How can a nanobody grip a surface where the edge of a strand lies beside a helix? The strand offers backbone groups that need hydrogen-bond partners, while the helix and nearby loops present oily, aromatic and charged side chains. The target here is a PPPDE domain-containing protein from leotiomyceta, possibly a single domain of it. All structures and binding effects below come from calculation, with nothing measured in the laboratory.

Target sequence: MSRYSFSIITYDRGERWDAPTKKKPYHWAFFLQTSTTSNVGHAFQLRGMPGAFYYSGEEAVDVSKSGSKNGQLEVGSVPVEKYERFKQLLRAVPIDNVESSRWNCQNWSLAALDWLRAEGFIAEEYPNNVIQYWLREDQ

Starting nanobody: DVQLQASGGGSVQAGGSLRLSCVASQNLSSSIEMGWYRQVPGSQRERVALIMGRLKWYAGSVEGRFTISRDNAKNSIYLQMNNLKPEDSAVYYCRALIKRDYWGQGTQVTVSS

Backbone model:
Amino acid sequence: MSRYSFSIITYDRGERWDAPTKKKPYHWAFFLQTSTTSNVGHAFQLRGMPGAFYYSGEEAVDVSKSGSKNGQLEVGSVPVEKYERFKQLLRAVPIDNVESSRWNCQNWSLAALDWLRAEGFIAEEYPNNVIQYWLREDQ
Amino acid sequence: DVQLQASGGGSVQAGGSLRLSCVASQNLSSSIEMGWYRQVPGSQRERVALIMGRLKWYAGSVEGRFTISRDNAKNSIYLQMNNLKPEDSAVYYCRALIKRDYWGQGTQVTVSS
Repeated sequence: MSRYSFSIITYDRGERWDAPTKKKPYHWAFFLQTSTTSNVGHAFQLRGMPGAFYYSGEEAVDVSKSGSKNGQLEVGSVPVEKYERFKQLLRAVPIDNVESSRWNCQNWSLAALDWLRAEGFIAEEYPNNVIQYWLREDQ
Repeated sequence: DVQLQASGGGSVQAGGSLRLSCVASQNLSSSIEMGWYRQVPGSQRERVALIMGRLKWYAGSVEGRFTISRDNAKNSIYLQMNNLKPEDSAVYYCRALIKRDYWGQGTQVTVSS
């Protein structure tokens, strides 16, 4: 295996309690698949809540065991020899903990995508607005 | 107007495979969004898999089992469905988004336990 498949996984967080007909924003996580025969790999995601977000780096996961997985978008691949650079880029993405900003894990993910795209991990013809459209909560 | 013809449905036992095909009546750019949707009577049509250029999206319920692909020379997209489950039983529709939605007529997939 010379490259890890790189995807964005969305997780359904249910409906808003104060607006039952509206969904909460999906949670987004980056996923690099490290097995050719299973859904095992490394996840990279923002954790926490507004005002207290944090990033813990590489998380070992098996995404087939998630009951809330909504969908998966294949966005590219990461050469194994560039995996450390991929991790360095994600560690450096700024985290906004100003609670009133409405900033969330999707904003972190979009900022990360800009940096990754600039270094060739994602094709430039797939800008953030295309990705957001495909991963949107409604139809 | 673009017309889409879906085919490849049928009956299989759980664990089986099917390959759906969708042929467009004219050449479509690979940059056009196309995909597969499915519907069980009484339910809303749901997205199964989408393709646009090299981007591919899969619903969580099918990821790892289904693969969408495009063959531009044949004006076609395909859905390879492996390890089928009874809950995959539905009418499968293909779709192309050009200026507006164009839908195929659907192809029935039935999976028995």

Numbering runs sequentially along each chain and follows no antibody scheme. In the starting model, the binder's CDR2 lies along the target strand, with binder Lys56, Tyr58 and Gly60 pairing backbone to backbone with target Glu74, Gln72 and Asn70. Binder Glu33, Leu50, Met52, Leu55 and Trp57 gather around Trp134 of the target helix. Every mutation is in the binder, and each mutant is compared with the reference, the best design so far, initially the starting nanobody.

What does p.Leu50Phe, in CDR2, do to binding?

Prediction: Binding is greatly reduced. Leu50 rests against target Trp134, and with phenylalanine there the nanobody cannot be placed reliably. Stacking one ring on another sounds attractive, but a spot that fits leucine may lack room for a ring. The reference stays.

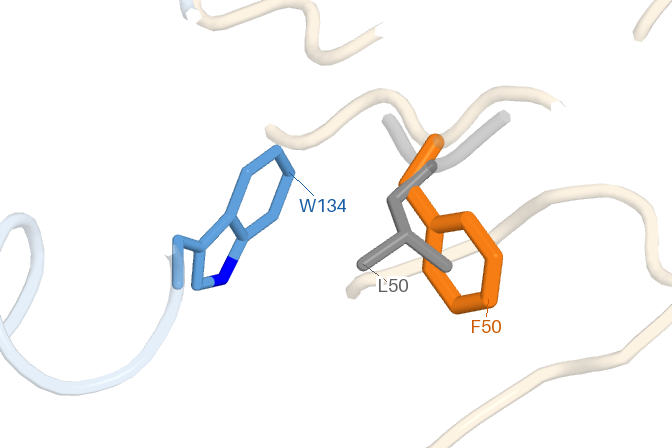
The p.Leu50Phe site with target Trp134; in the close-ups the old side chain is gray, the new one orange and target residues blue. Each close-up shows one of several predicted models, with close polar atoms joined by dashes; the discussion ignores those that don't recur across predictions.

How does the CDR2 pair p.Met52Phe+p.Lys56Leu fare?

Prediction: This mutant is expected to be a much weaker binder and is dropped. In the reference, Met52 touches target Trp134 and the Lys56 backbone bonds to target Glu74. The mutant has no dependable binding mode. A rigid ring may crowd Trp134, or leucine may be a poor neighbor for the acidic Glu74, but the effects cannot be separated.

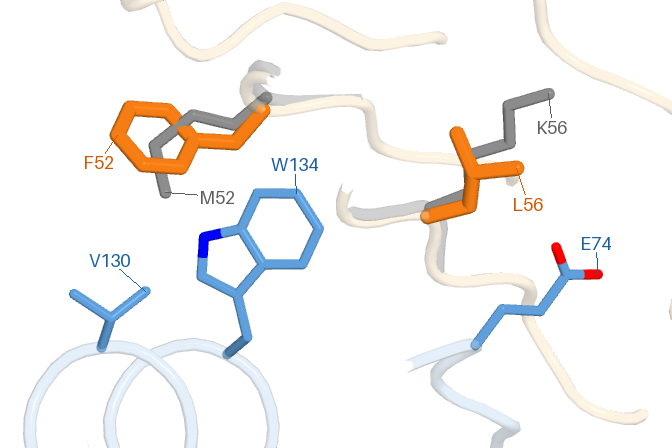
The p.Met52Phe+p.Lys56Leu mutant laid onto the earlier design's pose, with target Glu74, Val130 and Trp134.

What follows from putting a charge into CDR2 with p.Leu55Arg?

Prediction: The mutation is computed to be highly unfavorable. Leu55 nestles among target Val75, Tyr126 and Trp134, whereas arginine leaves the complex poorly defined. Burying a charge among these largely nonpolar side chains probably costs more than it returns, and leucine remains.

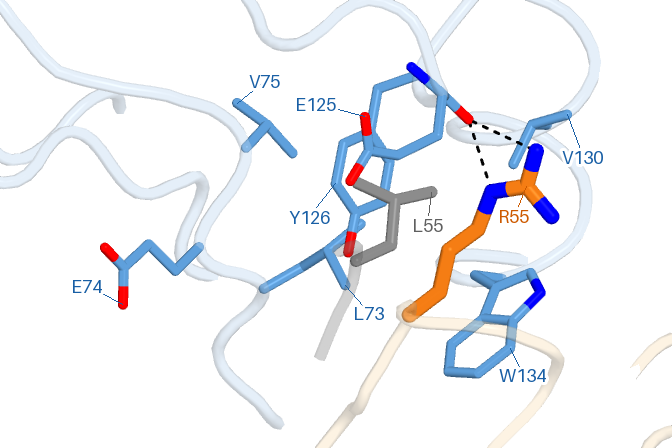
The p.Leu55Arg site with target Val75, Glu125, Tyr126 and Trp134.

And what of an uncharged ring at that position, p.Leu55Phe?

Prediction: Affinity is expected to fall sharply. Leucine's contacts with target Val75, Tyr126 and Trp134 give way to an uncertain arrangement of the chains. Phenylalanine is amply hydrophobic, so shape seems to matter in this pocket as well. The reference is unchanged.

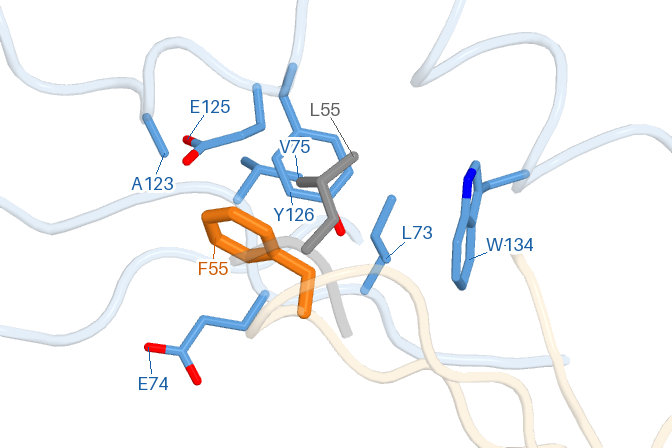
The p.Leu55Phe site with target Leu73, Val75, Tyr126 and Trp134.

What is the effect of p.Met52Ile in CDR2?

Prediction: Binding is strongly reduced, so methionine stays. Met52 lies against target Trp134, but no trustworthy complex emerges with isoleucine. Isoleucine is shorter and branches next to the backbone, which suggests that this position needs reach and flexibility.

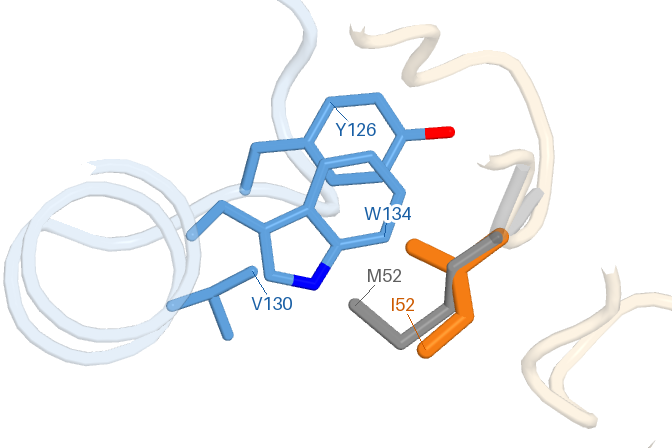
The p.Met52Ile site with target Tyr126, Val130 and Trp134.

How does the interface respond to p.Arg54Phe, also in CDR2?

Prediction: Binding is essentially unchanged. Phe54 keeps the backbone hydrogen bond to target Tyr126 but loses arginine's packing against that residue, while binder Tyr58 gains contact with target Glu74. A bond made by the backbone can survive a side-chain swap, which may explain the tolerance. The mutation is not adopted.

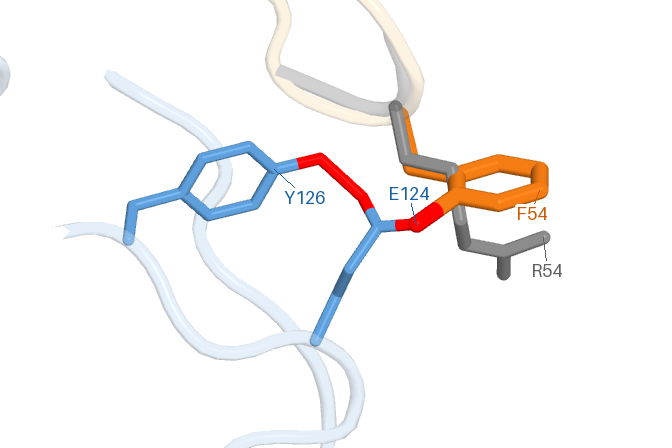
The p.Arg54Phe site with target Glu124 and Tyr126.

What happens in CDR2 with p.Leu55Met?

Prediction: Binding is improved, and this mutant becomes the reference. Met55 keeps leucine's contacts with target Tyr126 and Trp134 and reaches Leu73, while its contact with Val75 appears marginal. Binder Met52 now touches Tyr126 and bonds to it through the backbone, although binder Arg54 stops packing there. A slim, flexible, nonpolar chain can plausibly adapt to a pocket that suits neither a charge nor a ring.

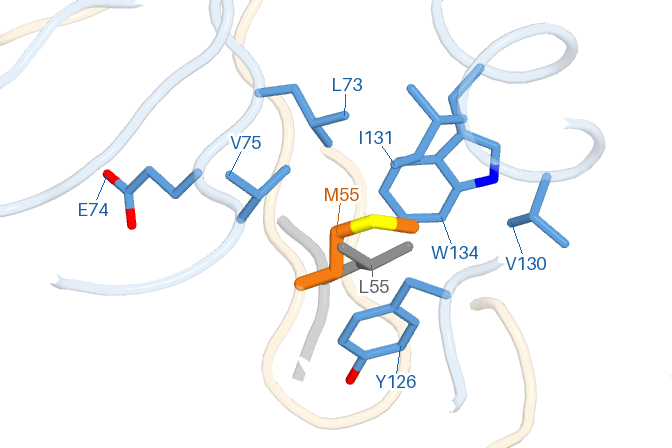
The p.Leu55Met site with target Leu73, Val75, Tyr126 and Trp134.

With Met55 in place, how does p.Leu50Trp behave?

Prediction: The mutant is expected to bind far more weakly and is set aside. Leucine's contact with target Trp134 is replaced by no well-defined interface. As with phenylalanine, the likely difficulty is too much bulk beside the target's indole ring.

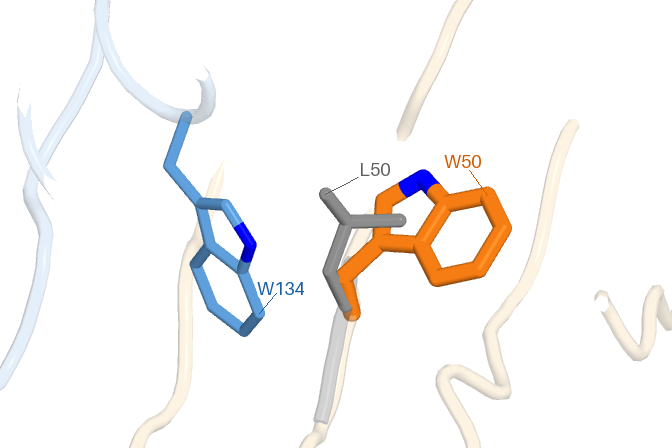
The p.Leu50Trp site with target Trp134.

What comes of p.Met52Arg+p.Arg54Ile, which shifts an arginine along CDR2?

Prediction: Together these mutations are expected to enhance affinity, and both enter the reference. Arg52 keeps the Trp134 contact and the backbone bond to target Tyr126. It gives up methionine's packing against Tyr126, but meets target Val130 and hydrogen-bonds to the backbone of target Glu125. Ile54 retains its own backbone bond to Tyr126 and restores packing there.

Arginine's long stem can lie along a nonpolar surface while its tip finds a backbone oxygen, which may be why it fits. Neither mutation is tested alone, so the credit belongs to the pair.

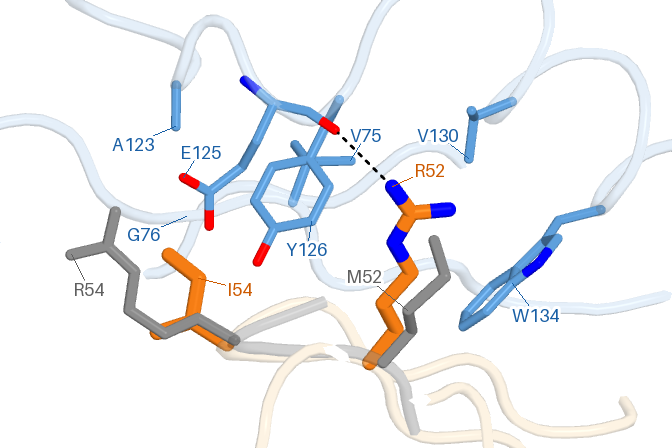
The p.Met52Arg+p.Arg54Ile sites with target Glu125, Tyr126, Val130 and Trp134.

Where does p.Gly53Asp+p.Tyr58Phe, another CDR2 pair, lead?

Prediction: The combination is computed to be very unfavorable and is discarded. Gly53 only grazes target Tyr126, and Asp53 brushes both Tyr126 and Glu125. Phe58 preserves the backbone pairing with target Gln72, but binder Arg52 loses contact with Val130. An acid near Glu125, or a loop deprived of glycine's flexibility, could be responsible, though a part for Phe58 cannot be excluded.

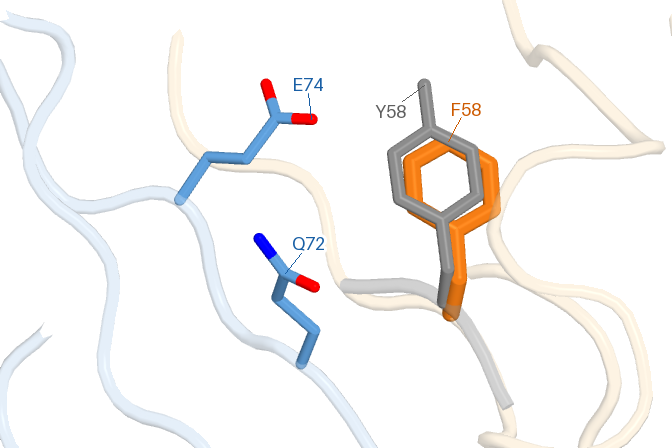
The p.Tyr58Phe site with target Gln72 and Glu74.

Turning to CDR1, what does p.Ser31Leu do?

Prediction: Binding is reduced. Ser31 has no steady contact with the target, and leucine merely skims target Glu125 and Tyr126. It may add an oily group without burying it enough to pay its way. Serine is retained.

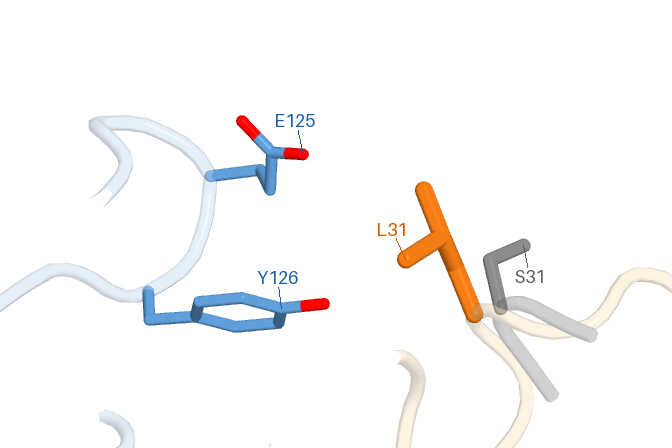
The p.Ser31Leu site with target Glu125 and Tyr126.

Back in CDR2, what is the result of p.Met55Trp?

Prediction: A much weaker binder is expected, so Met55 stays. Methionine sits among target Leu73, Val75, Tyr126 and Trp134, while the tryptophan mutant finds no reliable placement. Taken with phenylalanine, this points to a pocket too tight for aromatic rings.

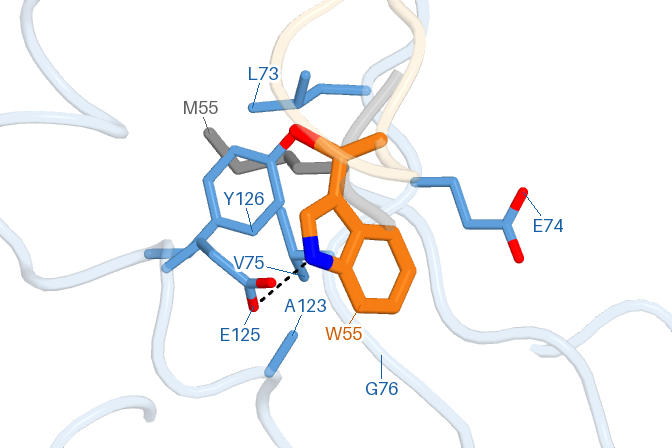
The p.Met55Trp site with target Leu73, Val75 and Tyr126.

What difference does p.Ile98Leu make in CDR3?

Prediction: The mutation is computed to be favorable and is carried into the reference. Neither isoleucine nor leucine touches the target consistently, so the contacts do not explain the gain.

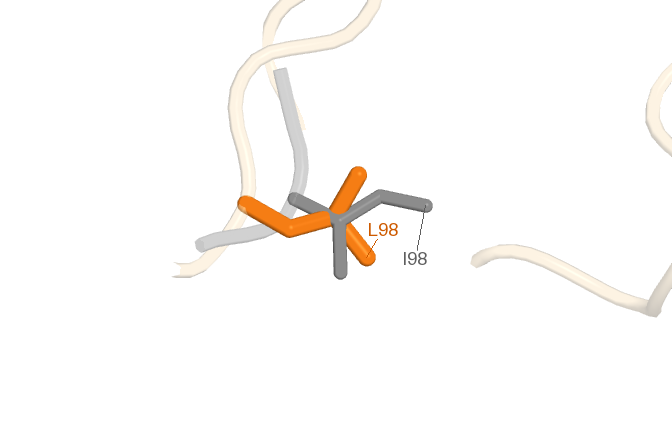
The p.Ile98Leu site, with no target residue close enough to be drawn.

How do the CDR2 mutations p.Arg52Val+p.Ile54Tyr play out?

Prediction: They are expected to reduce affinity greatly, and neither is kept. Val52 still touches target Trp134 but loses arginine's hydrogen bonds to Glu125 and Tyr126 and its contact with Val130. Tyr54 interacts with Tyr126 much as isoleucine does. The losses cluster at position 52 and echo p.Met52Ile, suggesting that short, branched chains suit it poorly, although valine is not tested alone.

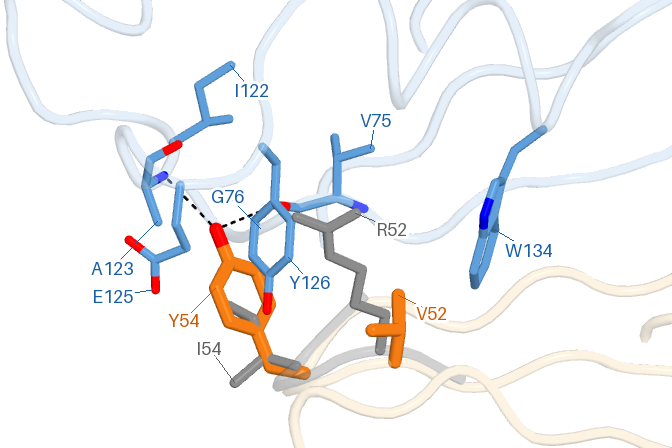
The p.Arg52Val+p.Ile54Tyr sites with target Glu125, Tyr126 and Trp134.

What does p.Lys56Asn mean for CDR2?

Prediction: Binding is sharply reduced, and lysine remains. Asn56 keeps the backbone pairing with target Glu74 but lacks lysine's packing against it, and binder Arg52 slips away from Val130. Lysine's length and positive charge probably complement the glutamate. The earlier mutant carrying Leu56 is consistent with that reading.

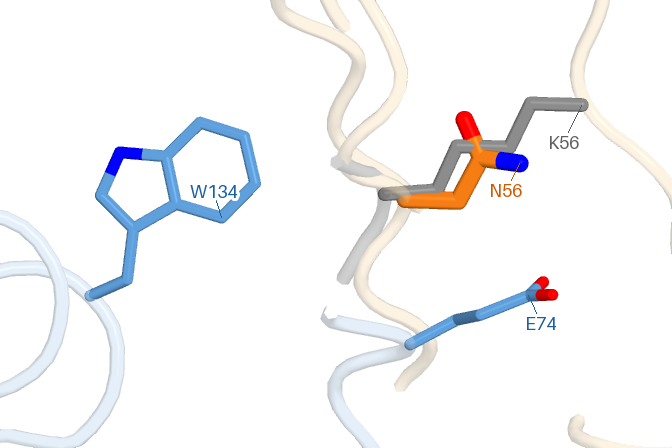
The p.Lys56Asn site with target Glu74 and Trp134.

What happens when CDR2 receives p.Gly53Val?

Prediction: This is computed to be strongly unfavorable. Glycine makes only glancing contact with target Tyr126, yet valine leaves the binding mode unresolved. Together with the Asp53 mutant, this suggests that the loop needs glycine's small size or backbone freedom. Gly53 stays.

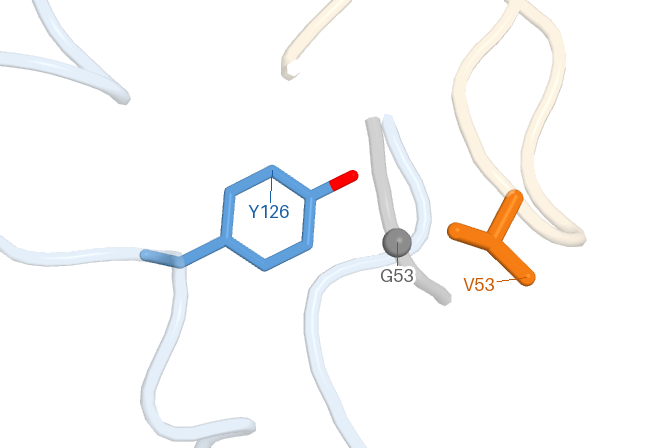
The p.Gly53Val site with target Tyr126.

How does p.Ile54Val+p.Tyr58Lys, within CDR2, compare with the reference?

Prediction: Binding is about the same, and the reference stands. Val54 keeps both the backbone bond and the packing with target Tyr126, and Lys58 still pairs with the backbone of target Gln72. Binder Lys56 and Glu63 lose their packing against target Glu74 and Gln72, respectively, at little apparent net cost. Both mutated positions seem to work largely through their backbones.

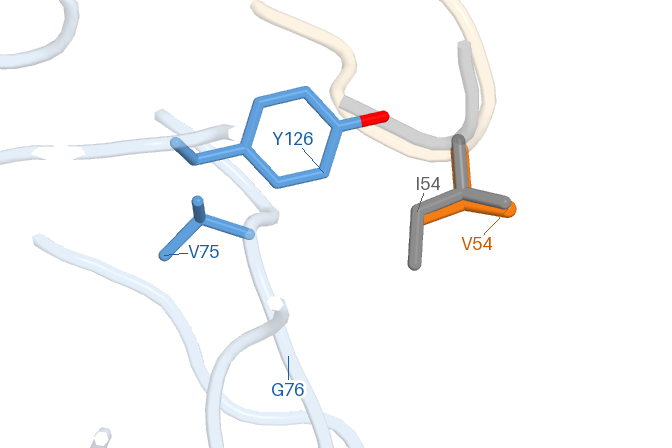
The p.Ile54Val site with target Val75, Gly76 and Tyr126.

What does a ring bearing a hydroxyl do in CDR2, as in p.Leu50Tyr?

Prediction: Affinity is expected to drop steeply, and Leu50 is kept. Leucine fits against target Trp134, but tyrosine yields no convincing complex. Phenylalanine, tryptophan and tyrosine all behave alike here, which supports a limit on space.

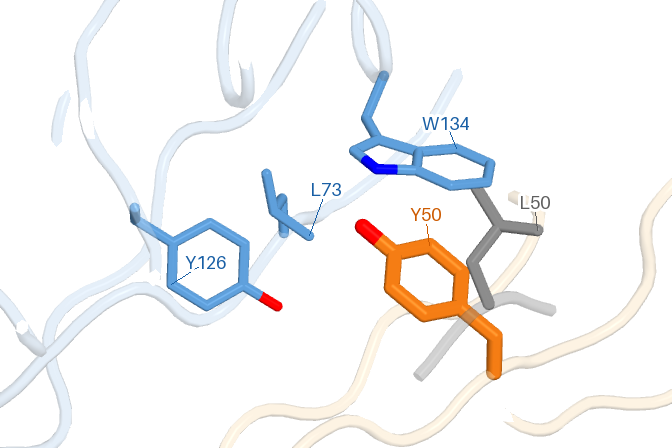
The p.Leu50Tyr site with target Leu73, Tyr126 and Trp134.

The best design overall carries p.Met52Arg+p.Arg54Ile+p.Leu55Met+p.Ile98Leu. It is predicted to bind far better than the starting nanobody, and its interface is modelled with confidence.

Final nanobody: DVQLQASGGGSVQAGGSLRLSCVASQNLSSSIEMGWYRQVPGSQRERVALIRGIMKWYAGSVEGRFTISRDNAKNSIYLQMNNLKPEDSAVYYCRALLKRDYWGQGTQVTVSS

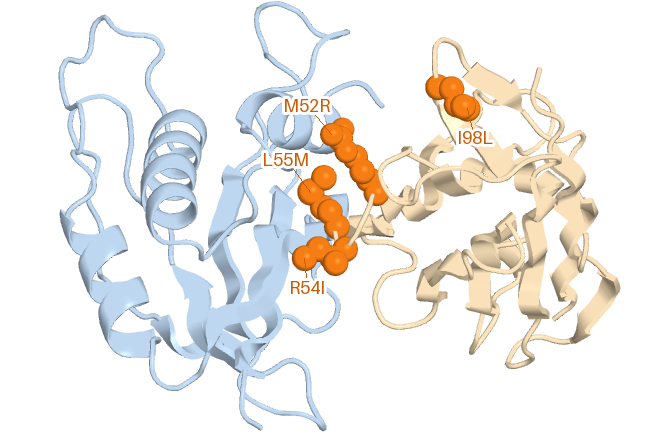
The whole final complex, with the target pale blue, the binder pale orange and side chains that differ from the start as orange spheres.

What, then, does this target want? The predictions favor a binder that surrounds target Trp134 while pairing with the neighboring strand. Binder Glu33 hydrogen-bonds to Trp134, and framework Arg47 bonds to its backbone and to target Gln139, despite the like charge of target Arg136 nearby. Binder Trp57 spans Trp134 and strand residues Gly71 to Leu73. The backbones at binder positions 56, 58 and 60 hold the strand, and binder Glu63 forms a salt bridge with target Lys69. Of these, Glu33, Arg47, Trp57, Gly60 and Glu63 are never varied, so their importance is inferred from contacts alone.

Among the binder positions tested, the predictions favor leucine at 50, flexible nonpolar methionine at 55, and a long chain at 52, with arginine doing best when paired with Ile54. They also favor glycine at 53, lysine at 56, serine over leucine at 31 and, for unexplained reasons, leucine at 98. Positions 54 and 58 appear more forgiving, provided their backbone bonds survive. The changes to avoid are aromatic rings at 50 or 55, arginine at 55, short branched chains at 52, added bulk at 53 and a shorter, neutral residue at 56.